The target is cobalt-precorrin 5A hydrolase/precorrin-3B C17-methyltransferase from Rhizobiaceae, possibly just one domain of it.

Target sequence: MRAKAPSPDTGRRLLVLGLGCERGTPPAELLDLALSVIPDPEDIAFVATLDARAEEPAMHAVARHFCVPLVTFPAARLEAETPRLANPSDRVFAITGCHGVAEAAALAQAGSGGRLIVEKTKSAHATAAIAETFQPLAAFSCGIDSAPSFSDSSREPA

Starting 74-residue minibinder: QDPDFRYIERIYRDRDGNLYSIQFRGRKDRPDRFYVFEIDRDGNETFVDVSFRRVPESEIPAIIERIKRAFGLQ

The predicted pose of the binder on its target:
């Protein structure tokens, strides 16, 4: 299967960072894992995870770092993604009710046209994955995009 | 309070009574982001669109107003 390259005709490329973690996972561990798997941090549009981890400080710390929403899904919704998982796990299913959290949450938020570009990667207490999708260019994006946000190139960070 | 993180949300309705959340999210070292979500009767947000661009903080209310009008809201 050949991956499609992003282009103006197919819309803006968006990345979904899917995360799983044990309760009490250190925020620094989860952030280090996320940074290790992200190819382009500016394309991250969401952090996605399981409903049962919606209150974890580590999840909020990562979402805050990237300035993106934390979105969460019930286990049954994540289980519906199982046909698209690269790394389904019966052990994870026994614990959570879905065969994967990181990959499934990334795919669930990316939608049916999304695809994994980084498969499940583990740290001591957490997992990360990345799905890619494309957002059609919207009318408000056209109106907003006509005004440059920088006038001082000497200050531009990378 | 994170002095580097800024969040502004405005909630509006369209002509049919559907609710939308327009969210600005910004940080000094990241591009500014303007999200649009539709809000259902249970309070769940469904992603509609996002725009990545850097703007002066004084322009944020005007940009939110442009998004509101582009979606026919209020």
């Amino acid at each position: 299967m050949r991956a499609k390259a992003p282009s103006p005709d197919t819309g803006r490329r968006l990345l979904v960072l899917g995360l799983g973690c044990e309760r009490g996972t250190p925020p620094a561990e989860l952030l280090d894992l996320a940074l290790s798997v992200i190819p382009d941090p500016e394309d991250i549009a969401f952090v996605a995870t399981l409903d049962a981890r919606a209150e974890e400080p580590a999840m909020h710390a990562v979402a805050r770092h990237f300035c993106v929403p934390l979105v969460t899904f019930p286990a049954a919704r994540l289980e519906a993604e199982t046909p698209r998982l690269a790394n389904p796990s019966d052990r994870v299913f026994a614990i959570t009710g879905c065969h994967g959290v990181a990959e499934a949450a990334a795919l669930a938020q990316a939608g049916s046209g999304g695809r994994l570009i980084v498969e499940k990667t583990k740290s001591a207490h957490a997992t990360a994955a990345i799905a890619e999708t494309f957002q059609p260019l919207a009318a408000f994006s056209c109106g907003i995009d006509s005004a440059p946000s920088f006038s001082d190139s000497s200050r531009e960070p990378a | 309070q994170d002095p580097d993180f800024r969040y502004i949300e405005r909630i509006y309705r369209d002509r049919d009574g559907n609710l939308y959340s327009i969210q600005f999210r910004g940080r000094k070292d990241r591009p500014d982001r303007f999200y649009v979500f539709e809000i259902d009767r249970d309070g769940n947000e469904t992603f509609v669109d996002v725009s990545f661009r850097r703007v002066p903080e004084s322009e944020i209310p005007a940009i939110i107003e442009r998004i509101k009008r582009a979606f026919g809201l209020q």

The target's site combined a largely nonpolar patch (Leu14, Ala45, Phe46 and Cys67 to Pro69) with a stretch including Gln135, Phe140 and Ile144. The binder covered it with a four-stranded sheet, adjoining loops and a helix. All structures and binding effects below were predicted by a model, so experiments might show otherwise. Each trial mutated the parent sequence, meaning the best binder up to that point.

## Trial 1: Positions 35 and 54

Tyr35Arg/Arg54Lys ranked far lower than the starting design and gave no reliable pose. Tyr35 had rested against target Phe46 and Pro69 and hydrogen-bonded to the Ala45 backbone, while Arg54 only grazed the target. A charge on that nonpolar patch was the likelier cause, though neither mutation was tested alone.

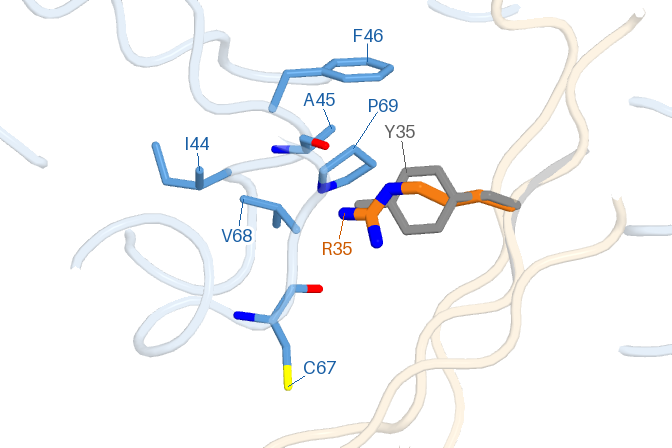
Tyr35Arg laid onto the parent pose, with the old side chain gray, the new one orange and target residues, including Phe46 and Pro69, blue. In every panel, a dashed line is a polar contact in that particular model; the text counts only contacts that most of the models share.

## Trial 2: Position 25

With Arg25Glu, predicted affinity fell sharply. The arginine, on the second strand, had lain across target Cys67, Val68 and Pro69. The variant could not be placed confidently, perhaps because glutamate offers less nonpolar surface to cover them.

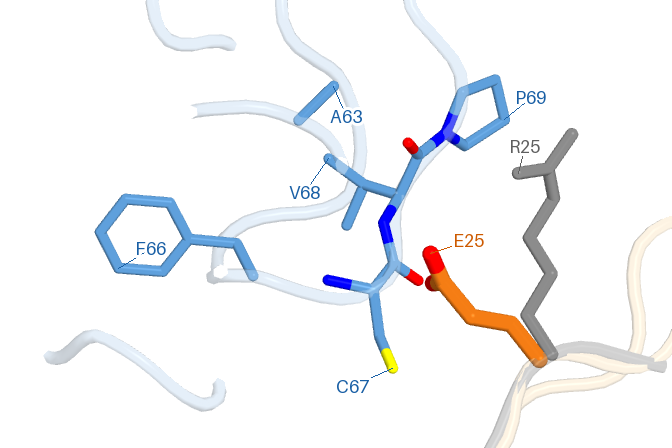
Arg25Glu laid onto the parent pose beside target Cys67, Val68 and Pro69.

## Trial 3: Positions 26, 53 and 71

Gly26Leu/Arg53Leu/Phe71Leu made the modelled interaction much weaker, leaving no dependable pose. Gly26 had skimmed target Cys67, Arg53 had hydrogen-bonded to the target Ile144 backbone, and Phe71 had touched target Phe140. Crowding at position 26 or loss of the hydrogen bond may have contributed.

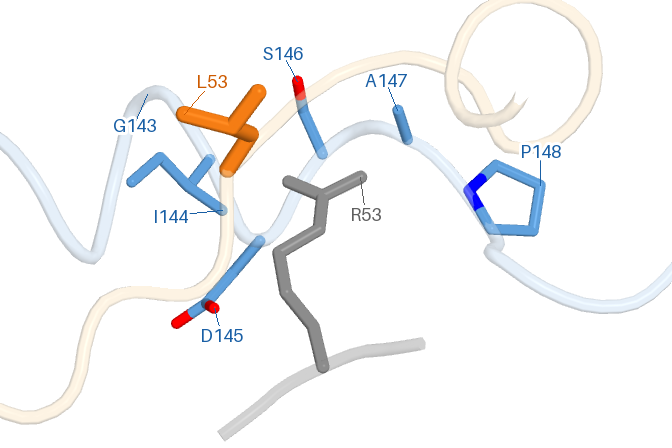
Arg53Leu overlaid on the parent pose near target Ile144 and Asp145.

## Trial 4: Position 49

Asp49Trp ranked higher and became the parent sequence. On the fourth strand, aspartate had sat against target Ala138 and Phe140; tryptophan met Gln135, Phe140 and Ser141. A hydrophobic side chain probably suited this area better than a carboxylate. The binder also shifted, bringing its Val50 onto target Phe46 while losing a hydrogen bond to target His65.

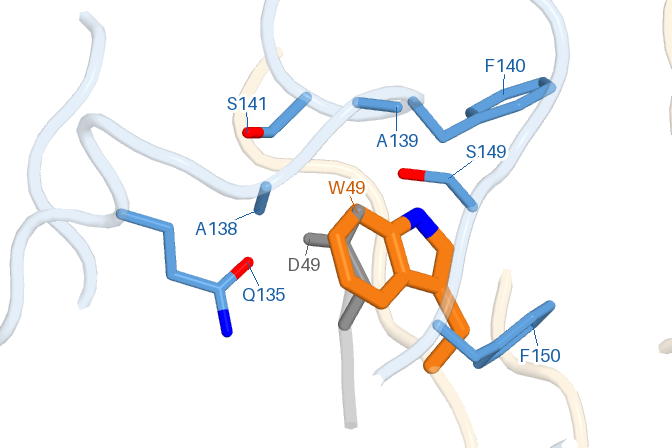
Asp49Trp with target Gln135, Phe140 and Ser141.

## Trial 5: Positions 49 and 71

Trp49Phe/Phe71Tyr left predicted affinity about the same and was not kept. In a shifted pose, Phe49 touched target Gln135, Ala139 and Ile144, and Tyr71 on the helix reached target Pro136 and Ala139. The smaller ring at 49 seemed adequate, although the tyrosine may have compensated.

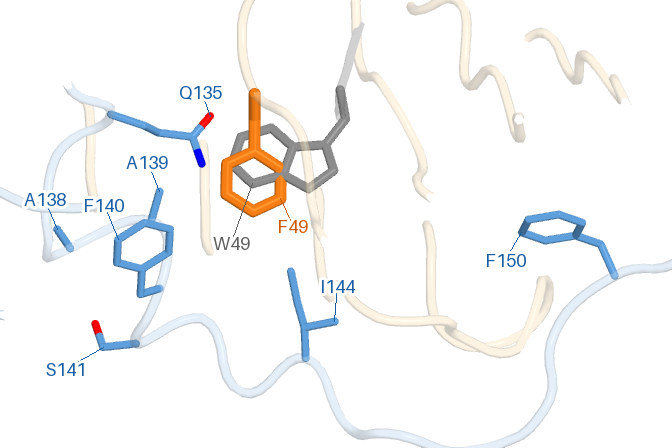
Trp49Phe among target Gln135, Ala139, Phe140 and Ile144.

## Trial 6: Positions 5 and 47

Phe5Met/Phe47Glu was expected to reduce affinity greatly, and no convincing complex emerged. Phe5 had leaned on target Cys67, and Phe47 on target Phe46. Replacing an aromatic partner with a charge at 47 was plausibly the more damaging change.

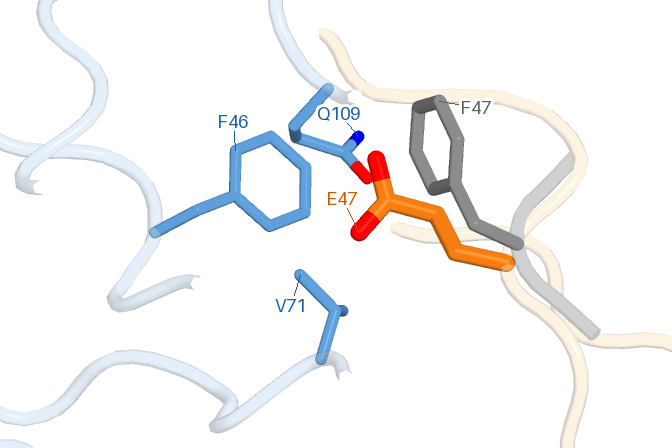
Phe47Glu laid onto the parent pose near target Phe46, Val71 and Gln109.

## Trial 7: Positions 51 and 52

Ser51Glu/Phe52Tyr ranked about level with the parent sequence, which stayed. In this binder loop, Glu51 found no lasting partner, and Tyr52 kept target Arg12 but lost Leu14, Phe134 and Gln135. As the pose moved, binder Arg30 gained hydrogen bonds to target His65, possibly offsetting those losses.

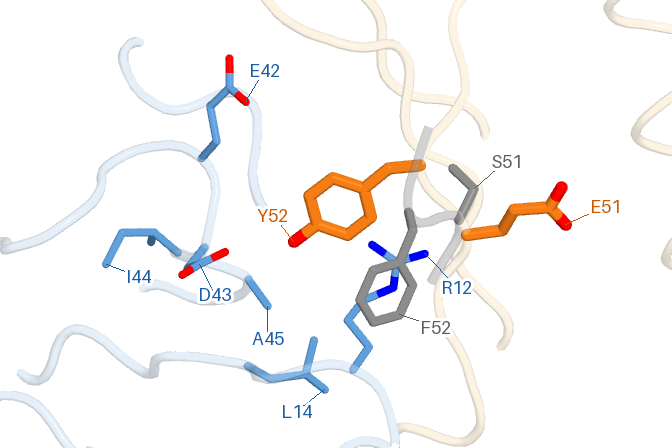
Ser51Glu/Phe52Tyr near target Arg12 and Leu14, with the parent laid onto the new pose.

## Trial 8: Positions 25, 49 and 68

Predicted affinity rose with Arg25Tyr/Trp49Leu/Lys68Arg, and all three were carried forward. Tyr25 covered target Cys67, Val68 and Pro69 as arginine had, and its ring may have fitted them better. Leu49 moved onto target Ile144, while binder Arg68 made no steady contact. The new pose also paired binder Arg30 with target Glu42 and binder Phe37 with target Phe46. No single mutation could be credited.

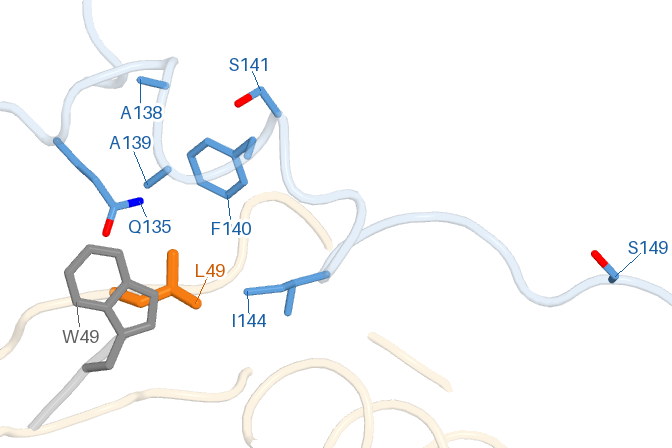
Trp49Leu with target Gln135, Phe140 and Ile144.

## Trial 9: Positions 30 and 48

The modelled interaction got far weaker with Arg30Asn/Val48Asn, and the pose became uncertain. From its loop, Arg30 had formed a salt bridge with target Glu42 and a hydrogen bond to the His65 backbone; short, neutral asparagine cannot form that bridge. Val48 had only brushed target Gln135, but may have supported its own strand.

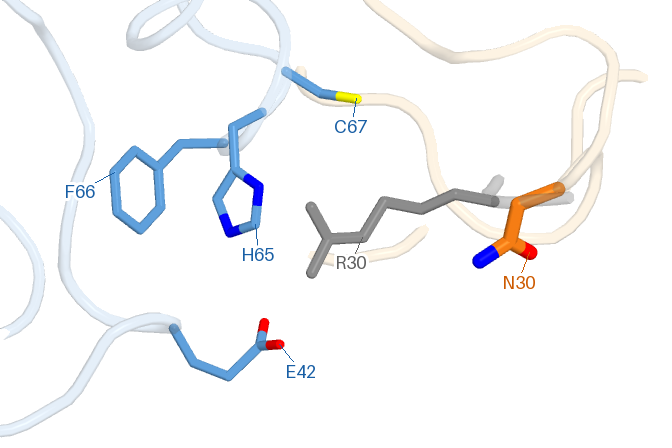
Arg30Asn overlaid on the parent pose beside target Glu42 and His65.

## Trial 10: Positions 47 and 63

Phe47Met/Ile63Glu ranked far lower. Phe47 had spanned target Leu14 and Phe46, whereas methionine reached only Phe46. Glu63 lost isoleucine's faint contact with target Ile144, and the shifted binder lost the salt bridge from its Arg30. Thinner nonpolar coverage or a destabilized binder helix could have been responsible.

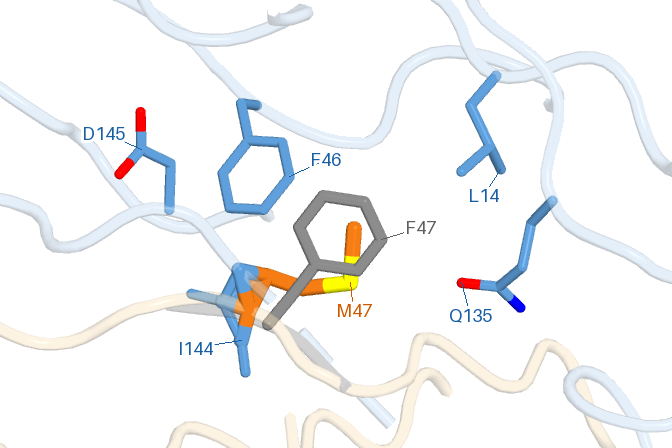
Phe47Met near target Leu14 and Phe46, with the parent laid onto the new pose.

## Trial 11: Position 52

Phe52Ser hardly changed predicted affinity and was not adopted. Phenylalanine had contacted target Arg12, Phe140 and Asp145; serine touched Gln135 in a rearranged pose. Despite its contacts, the ring appeared dispensable.

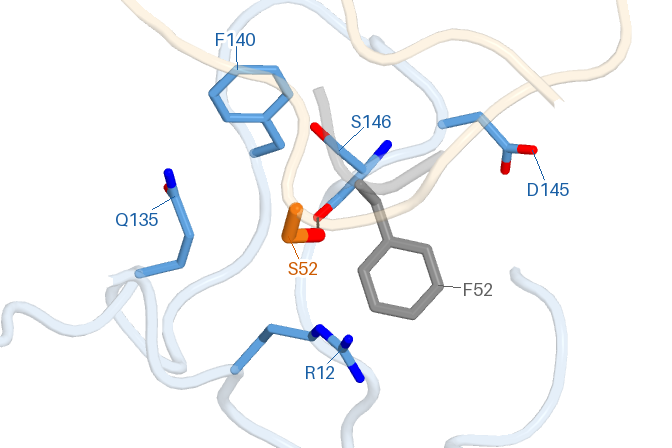
Phe52Ser with target Arg12, Gln135, Phe140 and Asp145.

## Trial 12: Position 37

Predicted affinity fell steeply with Phe37Leu, which yielded no trustworthy pose. Phe37, on the third strand, had pressed against target Phe46. Since leucine is also hydrophobic, this single mutation suggested that the ring's size or flat shape mattered.

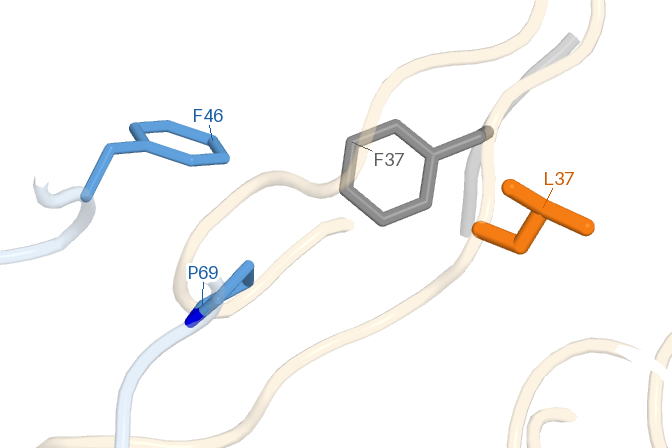
Phe37Leu laid onto the parent pose by target Phe46 and Pro69.

## Trial 13: Positions 35, 50 and 53

Tyr35Val/Val50Ala/Arg53Gln was expected to reduce affinity substantially. Val35 still touched target Phe46 and Pro69 but lacked the hydrogen bond to Ala45. Ala50 kept its backbone bond to target Gln135 but no longer reached Leu14 or Phe46. Gln53 lost arginine's hydrogen bonds to target Asp145 and Ser146. Any of these losses could have contributed.

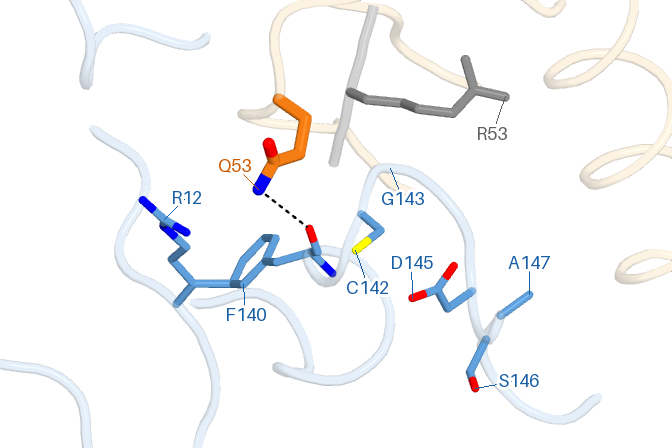
Arg53Gln near target Asp145, Ser146 and Ala147.

## Trial 14: Position 71

With Phe71Met, the modelled interaction was about as strong as before, so the parent sequence remained. Phe71 had only grazed target Ile144, and methionine made no stable contact. The pose shifted, but this position seemed to contribute little.

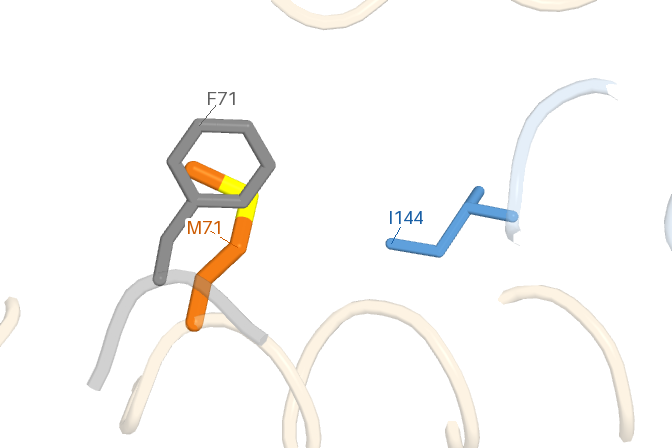
Phe71Met beside target Ile144.

## Trial 15: Positions 5 and 41

Phe5Tyr/Arg41Pro ranked higher and became the parent sequence. On the first strand, Tyr5 kept phenylalanine's contact with target Arg64 and added Cys67, while binder Arg66 gained a hydrogen bond to the target Gly143 backbone. Position 41 had no steady contact before or after, though proline may have stiffened its loop. Either mutation could have supplied the gain.

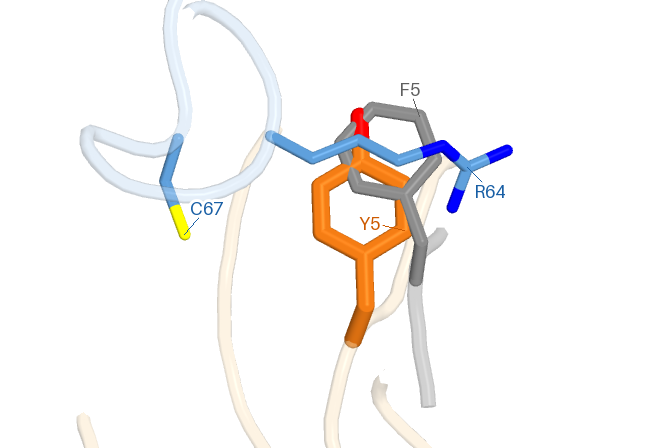
Phe5Tyr with target Arg64 and Cys67.

## Trial 16: Positions 3, 38 and 50

Pro3Ala/Glu38Arg/Val50Ala made the modelled interaction much weaker. Positions 3 and 38 stayed clear of the target. Val50 had touched target Leu14 and formed a backbone bond to Gln135, whereas alanine merely brushed Ser141. The displaced binder also lost the salt bridge between its Arg33 and target Glu42. The smaller side chain at 50 was a plausible but unproven cause.

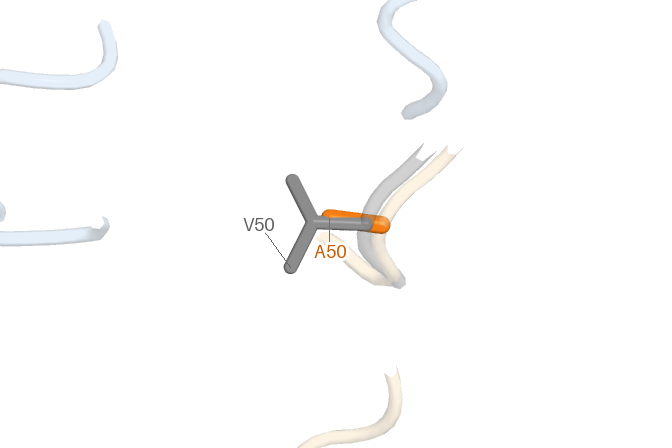
Val50Ala with the parent laid onto the new pose and no target residue near enough to draw.

## Trial 17: Position 23

Gln23Glu ranked far lower. Neither side chain made lasting contact with the target from this second-strand position. The pose moved and binder Arg66 no longer lay against target Ile144, but the contacts did not explain so large a drop.

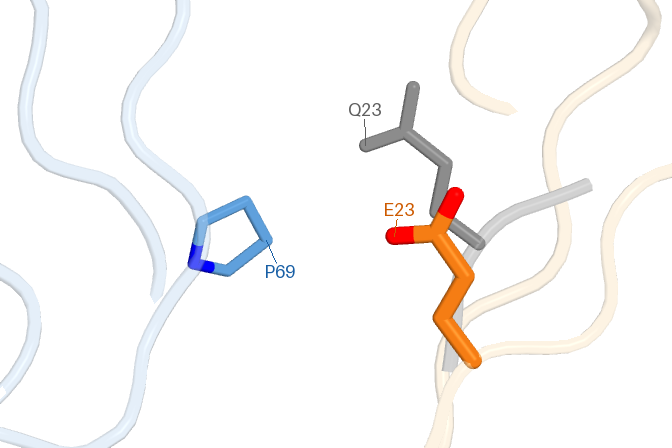
Gln23Glu near target Pro69.

## What the predictions favored

The best design came from trial 15 and ranked far higher than the start, carrying Phe5Tyr/Arg25Tyr/Arg41Pro/Asp49Leu/Lys68Arg.

Final sequence: QDPDYRYIERIYRDRDGNLYSIQFYGRKDRPDRFYVFEIDPDGNETFVLVSFRRVPESEIPAIIERIRRAFGLQ

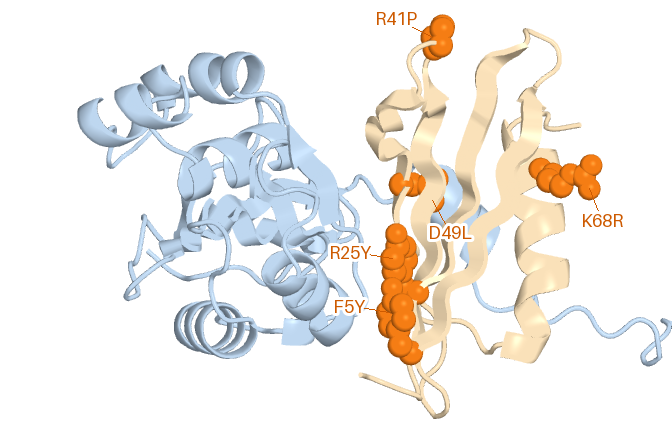
The final complex, with the target pale blue, the binder pale orange and side chains that differ from the start as orange spheres.

The predictions favored an aromatic sheet face over the target's nonpolar patch: binder Tyr35, Phe37 and Phe47 around target Phe46, with Tyr35 hydrogen-bonded to the target Ala45 backbone and Val50 against target Leu14. Of these, only Phe37 was tested alone. Binder position 49 did better with a hydrophobic residue than with aspartate, and tyrosines at 5 and 25, beside target Cys67, arrived in favorable combinations. Around this core, binder arginines supplied salt bridges to target Glu42 and hydrogen bonds to the target backbone. Binder positions 52 and 71 were more tolerant.

The predictions argued against glutamate at binder positions 23 and 25 and leucine at 37. Less certainly, because other mutations came along, they also argued against removing the rings at 35 and 47, shrinking Val50, or replacing Arg30 or Arg53.